# Mutating a minibinder against an anti-anti-sigma factor family protein

The target was an anti-anti-sigma factor family protein from an unclassified Synechococcus.

Target sequence: MNVSTRLSPKGSLVALVKLPAGQLERALVQKELSQILAKKPKHLLLDLSQVTQIDSRGVSALVWARRACAAADCHLKLCGLGEKAKTVLKVTRLDSLFKTYPSVEAALKDLSDA

Starting binder sequence: SPDDDVIRRMYAEIFRLLDRLDAAGERSTSAQVIRVAGLFLKTYEEVKRRGLSPEHPEIKDMARRAGDYLLRLLQR

The predicted pose of the binder on its target:
């Protein structure tokens, strides 16, 4: 897992969190996001490009992340969702809860163009 | 069809779990969310395993209604 921060062109703190390969695990997401949210970023870009499997626990982890970011006044963005992960969100009708981008680079560009 | 009866019963259970999640309100737990999402995904896989189409009008309608319900509960 890789965690870093930077400033957006508007001066807002942006957190970049790259999740490890394999199954999305709630405990890891909760631990790492709690630590980074304490720094009060305005945006959190969650890079899922290496995540290959999301089950019901992974769905719950994303729901938790959305709630945690909202409570911290932080805009959560999901980046790099694979096709299996997209299908899981679509089947559960939860895709509309999340702002998604094909890559971290696309999400960063969107923040630059604003 | 007889296969539709199994799927209907699975969605009926999803709706019962959603009603319980609704009744829990702010007391809802991650275990309850995991259970609902898990049964949702299991039902989708069962539709496919039985050779049914998720795009069948009745199955699609049940999935949409259940999903919209879950979405409303998670947005509050």
């Amino acid at each position: 897992m890789n965690v870093s921060t930077r400033l957006s062109p508007k001066g807002s703190l942006v957190a970049l969190v790259k999740l490890p390969a394999g199954q999305l695990e709630r405990a890891l997401v909760q631990k790492e996001l709690s630590q980074i949210l304490a720094k009060k970023p305005k945006h959190l870009l969650l890079d899922l490009s290496q995540v290959t499997q999301i089950d019901s626990r992974g769905v719950s982890a994303l729901v938790w992340a959305r709630r945690a970011c909202a409570a911290a006044d932080c805009h959560l963005k999901l980046c790099g969702l694979g096709e299996k992960a997209k299908t899981v969100l679509k089947v559960t009708r939860l895709d509309s809860l999340f702002k998604t981008y094909p890559s971290v680079e696309a999400a960063l560009k969107d923040l630059s163009d604003a | 069809s007889p296969d539709d009866d199994v799927i209907r019963r699975m969605y009926a259970e999803i709706f019962r779990l959603l009603d319980r999640l609704d009744a829990a309100g702010e007391r809802s737990t991650s275990a309850q969310v995991i259970r609902v999402a898990g049964l949702f995904l299991k039902t989708y896989e069962e539709v496919k395993r039985r050779g049914l189409s998720p795009e069948h009008p009745e199955i699609k309608d049940m999935a949409r209604r259940a999903g919209d319900y879950l979405l409303r509960l998670l947005q509050r």

All structures and binding effects described here were predicted by computation, not measured.

## Round 1: L to T at position 74

In the starting design, the first template, L74 on helix 3 lay against the target's V63 and L94. With threonine there, predicted affinity decreased. The variant could not be placed reliably on the target, but a polar hydroxyl probably suited this hydrophobic patch poorly.

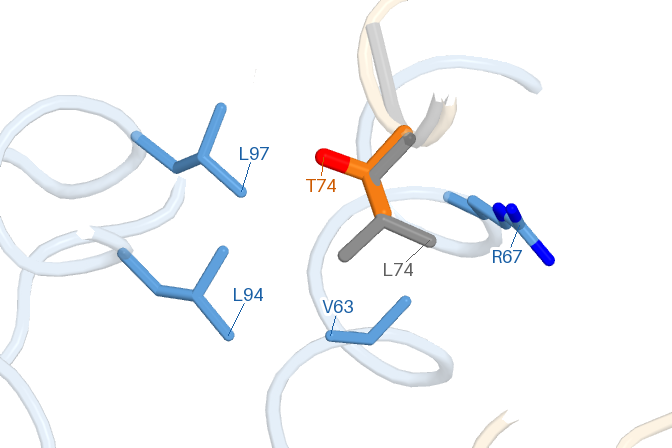
L to T at position 74, laid onto the template's pose, with the old side chain gray, the new one orange and target V63, R67, L94 and L97 blue. In every panel, a dashed line is a polar contact in that particular model; the text counts only contacts that most of the models share.

## Round 2: A to I at position 63

The binder's A63, on helix 3, only grazed the target's R93. The isoleucine variant's modelled grip was far looser than before. No dependable structure emerged to explain this, though a bulky, β-branched residue may have fitted the helix less well than alanine.

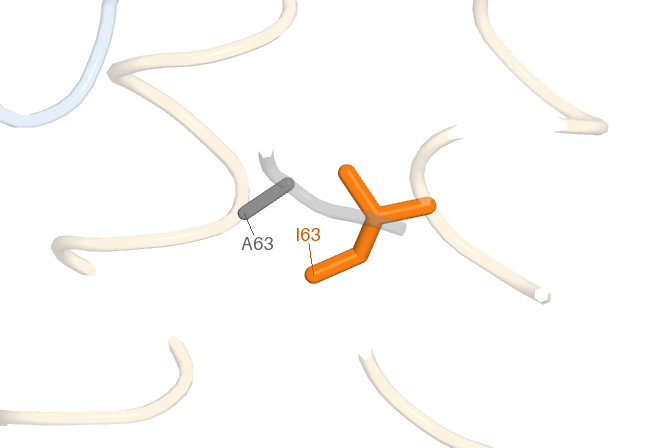
A to I at position 63, laid onto the template's pose, with no target residue near enough to draw.

## Round 3: Q to I at position 75

Near the binder's C terminus, Q75 rested on the target's L97. Relative to the template, the isoleucine variant was predicted to bind about the same, and it was not kept. I75 merely brushed target R66 and L97, suggesting a peripheral site with little use for added hydrophobicity.

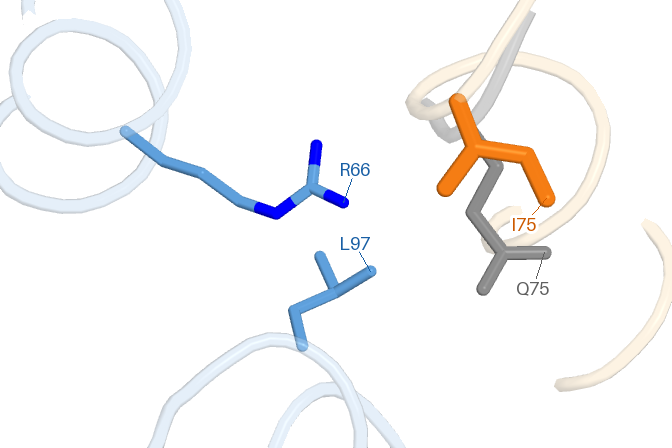
Q to I at position 75, with target R66 and L97.

## Round 4: L to A at position 41

L41, on binder helix 2, sat among the target's D55, V88, V91 and T92. Shortening it to alanine seemed to hurt predicted binding badly. The variant's placement was uncertain, but a lone methyl group probably could not fill the space that leucine had occupied.

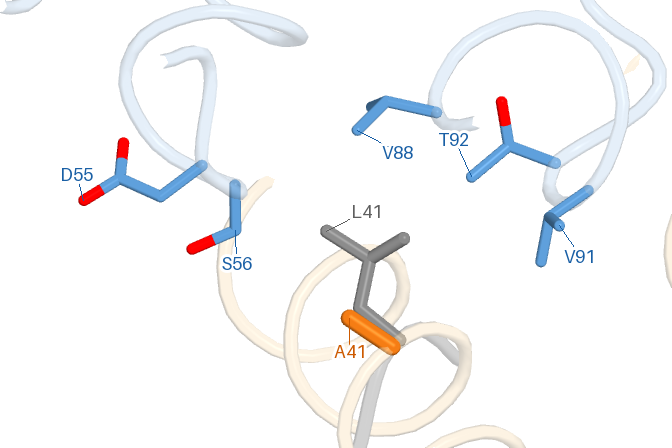
L to A at position 41, laid onto the template's pose, with target D55, S56, V88, V91 and T92.

## Round 5: Y to R at position 44

One turn further along, the binder's Y44 leaned on the target's V91. When the binder took on arginine here, the computed result was a loss of binding. No trustworthy new contacts could be assigned; an aromatic ring plausibly covered the valine better than a flexible, charged chain.

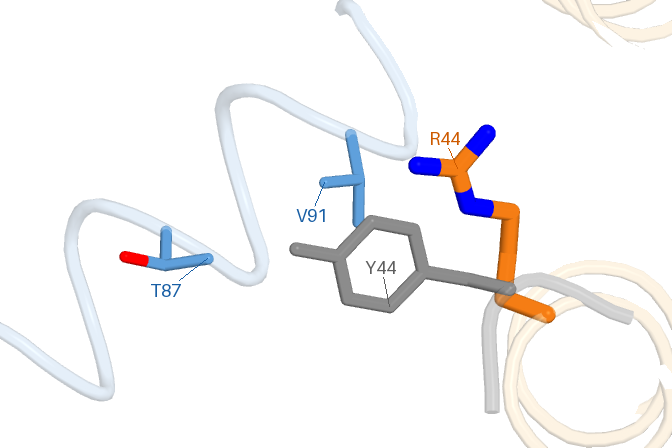
Y to R at position 44, with target T87 and V91.

## Round 6: L to F at position 70 and L to V at position 74

Both leucines, on binder helix 3, touched the target's L94, and L74 also met its V63. Predicted binding after the paired change to F70 and V74 was greatly improved, and this variant became the template.

The new residues kept those partners, and the backbone of V74 formed a hydrogen bond to target R67. A binder loop also engaged R67: S28 through a backbone hydrogen bond, and R27 by packing against it despite their like charges. A larger residue at 70 and a smaller one at 74 may have seated the binder better, but neither mutation was tested alone.

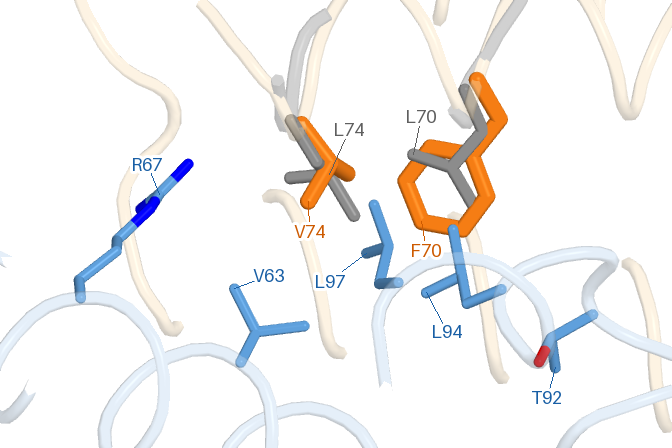
L to F at position 70 and L to V at position 74, with target V63, R67, T92, L94 and L97.

## Round 7: D to R at position 68

The binder's D68, on helix 3, had formed a salt bridge with target R93 in the starting design but touched it only lightly in this template. With arginine in its place, predicted affinity decreased sharply. The complex was poorly defined, though repulsion between the two arginines was a likely cause.

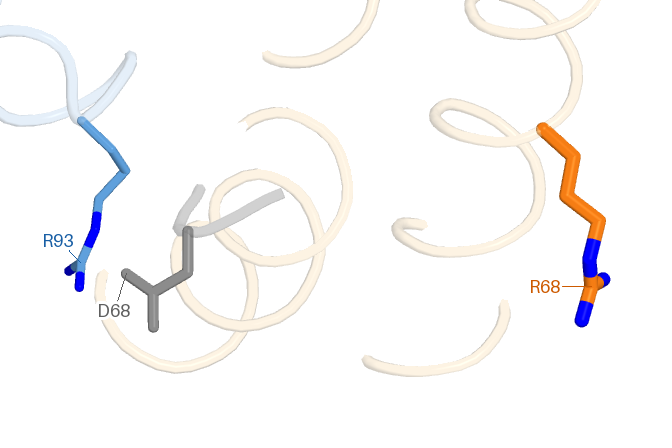
D to R at position 68, laid onto the template's pose, with target R93.

## Round 8: F to I at position 70

The template's F70 pressed against the target's L94. The isoleucine variant's computed grip was much looser, and its position on the target was unsettled. Hydrophobicity alone was apparently insufficient: beside V74, the site may have needed the ring's reach or disfavored β-branching.

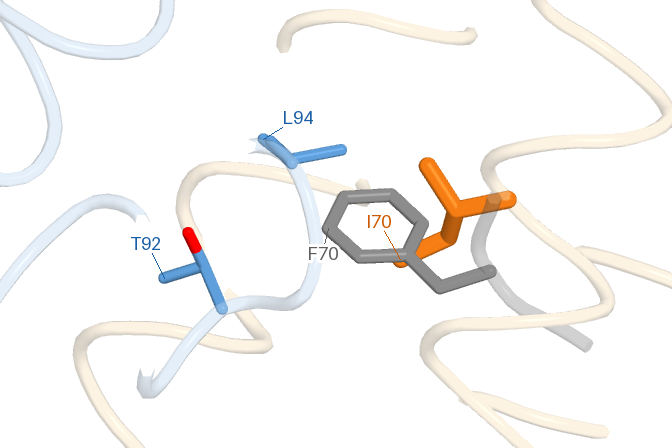
F to I at position 70, with target T92 and L94.

## Round 9: G to Q at position 38

G38, on binder helix 2, made glancing contact with the target's S56. Relative to the template, the glutamine variant was expected to bind far worse. It gave no reliable arrangement, but the helix perhaps passed too close to S56 to accommodate a long side chain.

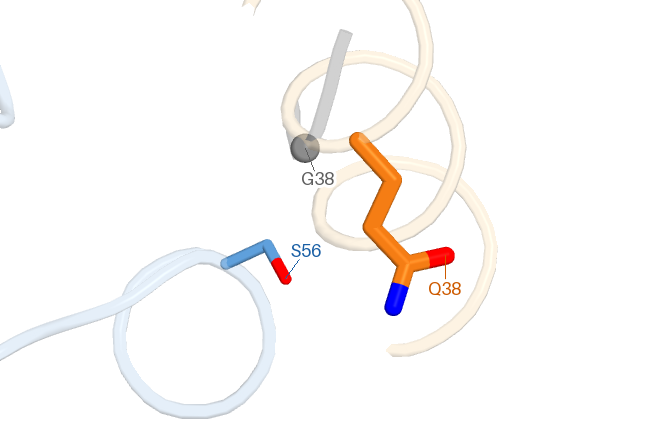
G to Q at position 38, laid onto the template's pose, with target S56.

## Round 10: G to P at position 67 and L to F at position 73

On binder helix 3, G67 skimmed the target's R93, while L73 had no lasting target contact. Introducing P67 and F73 together seemed to hurt modelled binding severely, leaving no credible bound structure. Proline lacks the amide hydrogen needed within a helix and was the likelier cause, although the two effects were not separated.

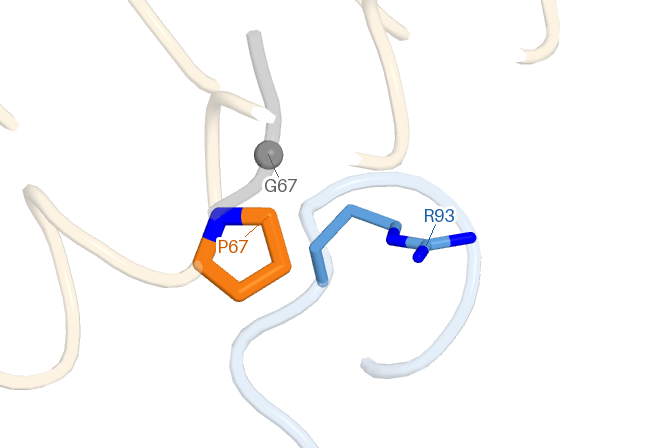
G to P at position 67, laid onto the template's pose, with target R93.

## Round 11: R to Y at position 64

The binder's R64, on helix 3, just reached the target's R93. When the binder took on tyrosine, the predicted result was a loss of binding. Y64 actually lay more fully against R93, so the contacts did not explain the decline.

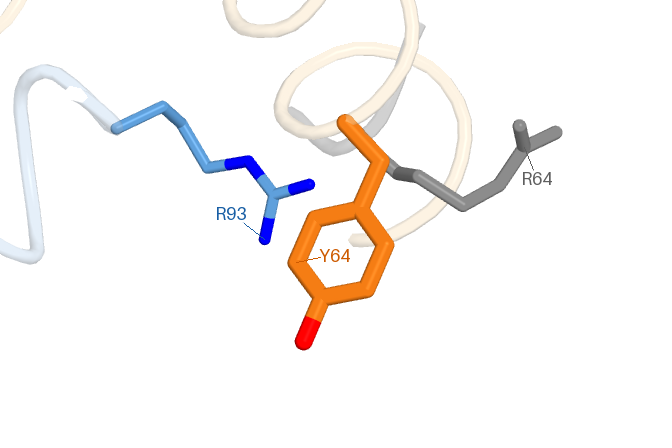
R to Y at position 64, with target R93.

## Round 12: A to L at position 63

The binder's A63 still made only faint contact with target R93. Computed binding after the change to leucine was reduced, even though L63 settled against that arginine. Together with the isoleucine result, this suggested that the position preferred a small side chain.

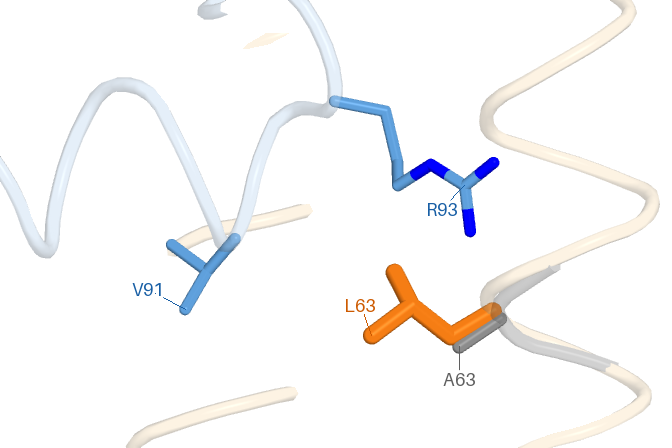
A to L at position 63, with target V91 and R93.

## Round 13: Q to R at position 75

The template's Q75 lay on the target's L97. The arginine variant's predicted affinity was roughly maintained, and the template stayed unchanged. R75 kept the L97 contact while approaching the like charge of target R66, perhaps tolerably because the helix end was exposed to solvent.

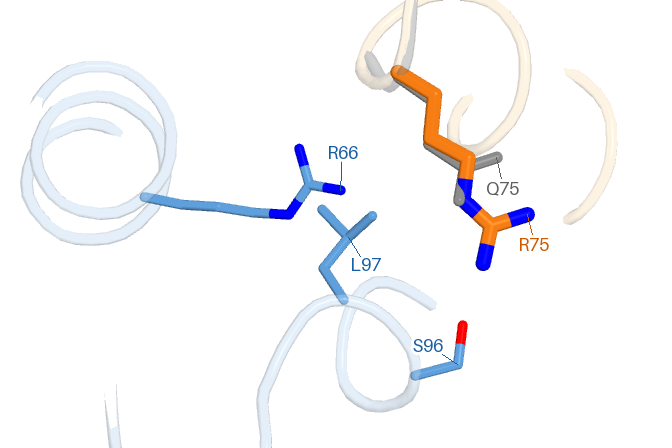
Q to R at position 75, with target R66, S96 and L97.

## Round 14: Y to K at position 44

In this template, Y44 covered both T87 and V91 of the target. The lysine variant's predicted grip was far looser than before, and its binding geometry was unresolved. As with arginine, a flexible cation was probably a poor substitute for the broad face of the ring.

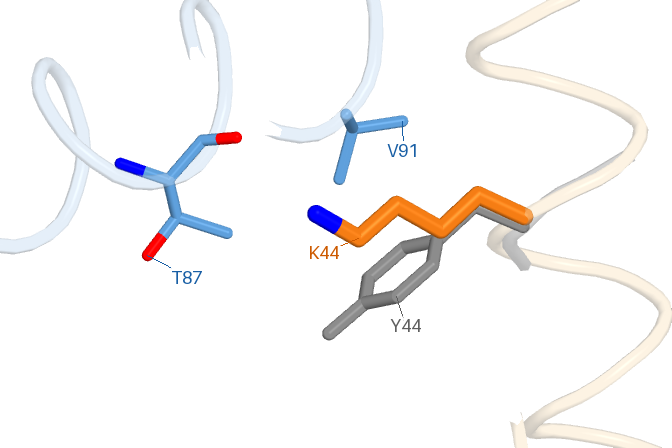
Y to K at position 44, laid onto the template's pose, with target T87 and V91.

## Round 15: F to G at position 40

F40, on binder helix 2, rested against the target's T92. Relative to the template, the glycine variant was predicted to bind far worse. G40 held no consistent target contact, and the binder's R27 and S28 let go of target R67. Removing the side chain probably cost both packing and helix stability.

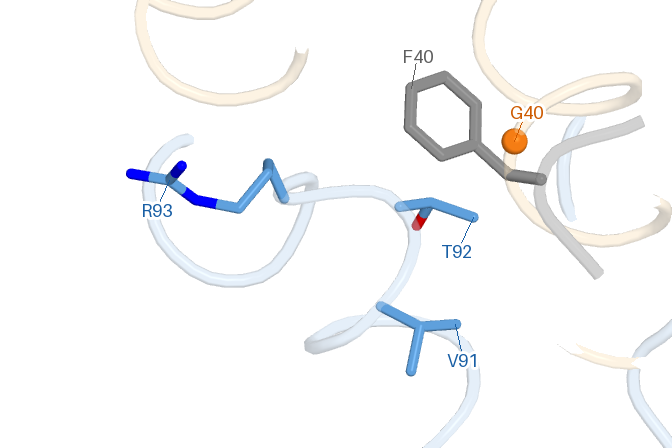
F to G at position 40, with target V91, T92 and R93.

## Round 16: F to Q at position 40

The same binder residue, F40, lying against target T92, was next replaced with glutamine. This seemed to help predicted binding, and the variant became the template.

Q40 preserved the T92 contact, and binder F70 now reached T92 as well. The loop's contacts with target R67 disappeared here too, so their loss alone was unlikely to explain the glycine result. Glutamine may have offered enough length to pack, with a polar tip better suited to the threonine and its backbone.

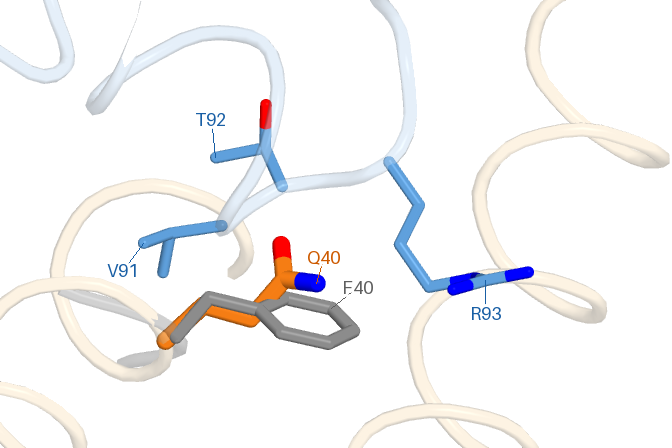
F to Q at position 40, with target V91, T92 and R93.

## Round 17: A to L at position 63 and G to A at position 67

The binder's A63 lightly touched target R93, and its G67 brushed target T92 and R93. When the binder took on L63 and A67 together, the modelled result was a large loss of binding.

The binder shifted, and neither new residue kept a stable target contact. Binder L41 parted from target T92, as did binder L71 from target L94 and binder V74 from target L97. Added bulk may have prevented a close approach. L63 had already been unfavorable on an earlier template, so the share due to A67 remained unclear.

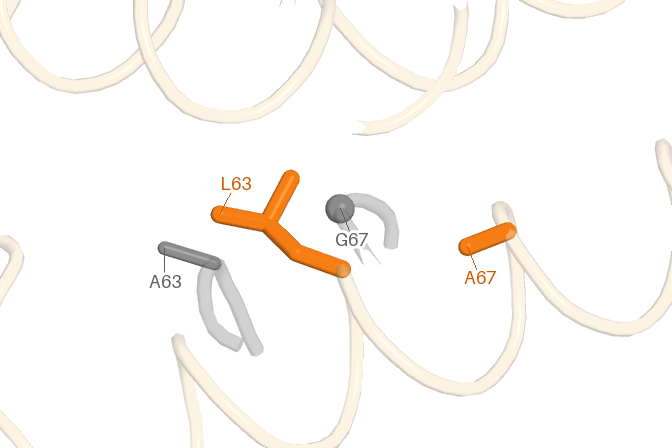
A to L at position 63 and G to A at position 67, with the old binder laid onto the new pose and no target residue near enough to draw.

## Round 18: S to L at position 28

S28, in the binder loop before helix 2, had no persistent target contact in this template. Predicted binding after the change to leucine was improved, and the mutation was kept.

The backbone of L28 formed a hydrogen bond to target R67, and binder R27 again lay against that arginine despite their like charges. Binder S30 gained a backbone hydrogen bond to target S60. Since none of these contacts used the leucine side chain, it may have acted by favoring a suitable loop shape.

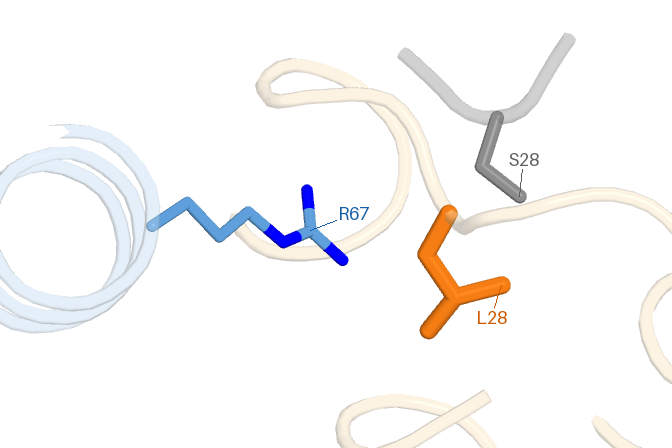
S to L at position 28, with target R67.

## The final design

The highest-ranked variant was that of round 18, predicted to bind far better than the start. It carried S to L at position 28, F to Q at position 40, L to F at position 70 and L to V at position 74.

Final binder sequence: SPDDDVIRRMYAEIFRLLDRLDAAGERLTSAQVIRVAGLQLKTYEEVKRRGLSPEHPEIKDMARRAGDYFLRLVQR

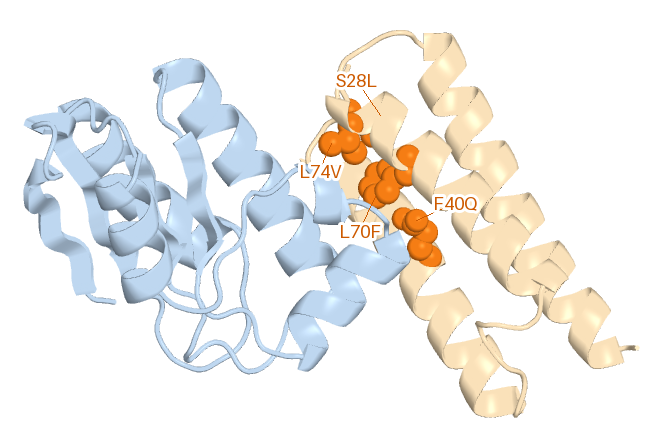
The whole final complex, with the target pale blue, the binder pale orange and side chains that differ from the start as orange spheres.

## What the target wanted from a binder

The predictions favored two helices presenting a largely hydrophobic face. On binder helix 2, this meant a full-sized leucine at 41 against target D55, V88, V91 and T92, and an aromatic ring at 44 over target T87 and V91. Binder V33, I34 and A37, never varied, lined the target helix between S56 and S60. On binder helix 3, aromatic F70 paired with compact V74 was preferred, and with L71 they covered target V63, T92, L94 and L97.

Around that face, the models favored polar partners. In the final complex, binder Q40 donated a hydrogen bond to the backbone of target T92, and acidic binder D68 formed a salt bridge with target R93. The binder loop bearing L28 held target R67, while binder S30 bonded to target R26 and S60. Binder position 75 tolerated both substitutions tried.

The predictions argued against enlarging the binder's small residues at 38 and 63, and possibly 67, or stripping the side chains at 40 and 41. They also disfavored positive charge at 44 or 68, tyrosine at 64, isoleucine at 70 and polar threonine at 74.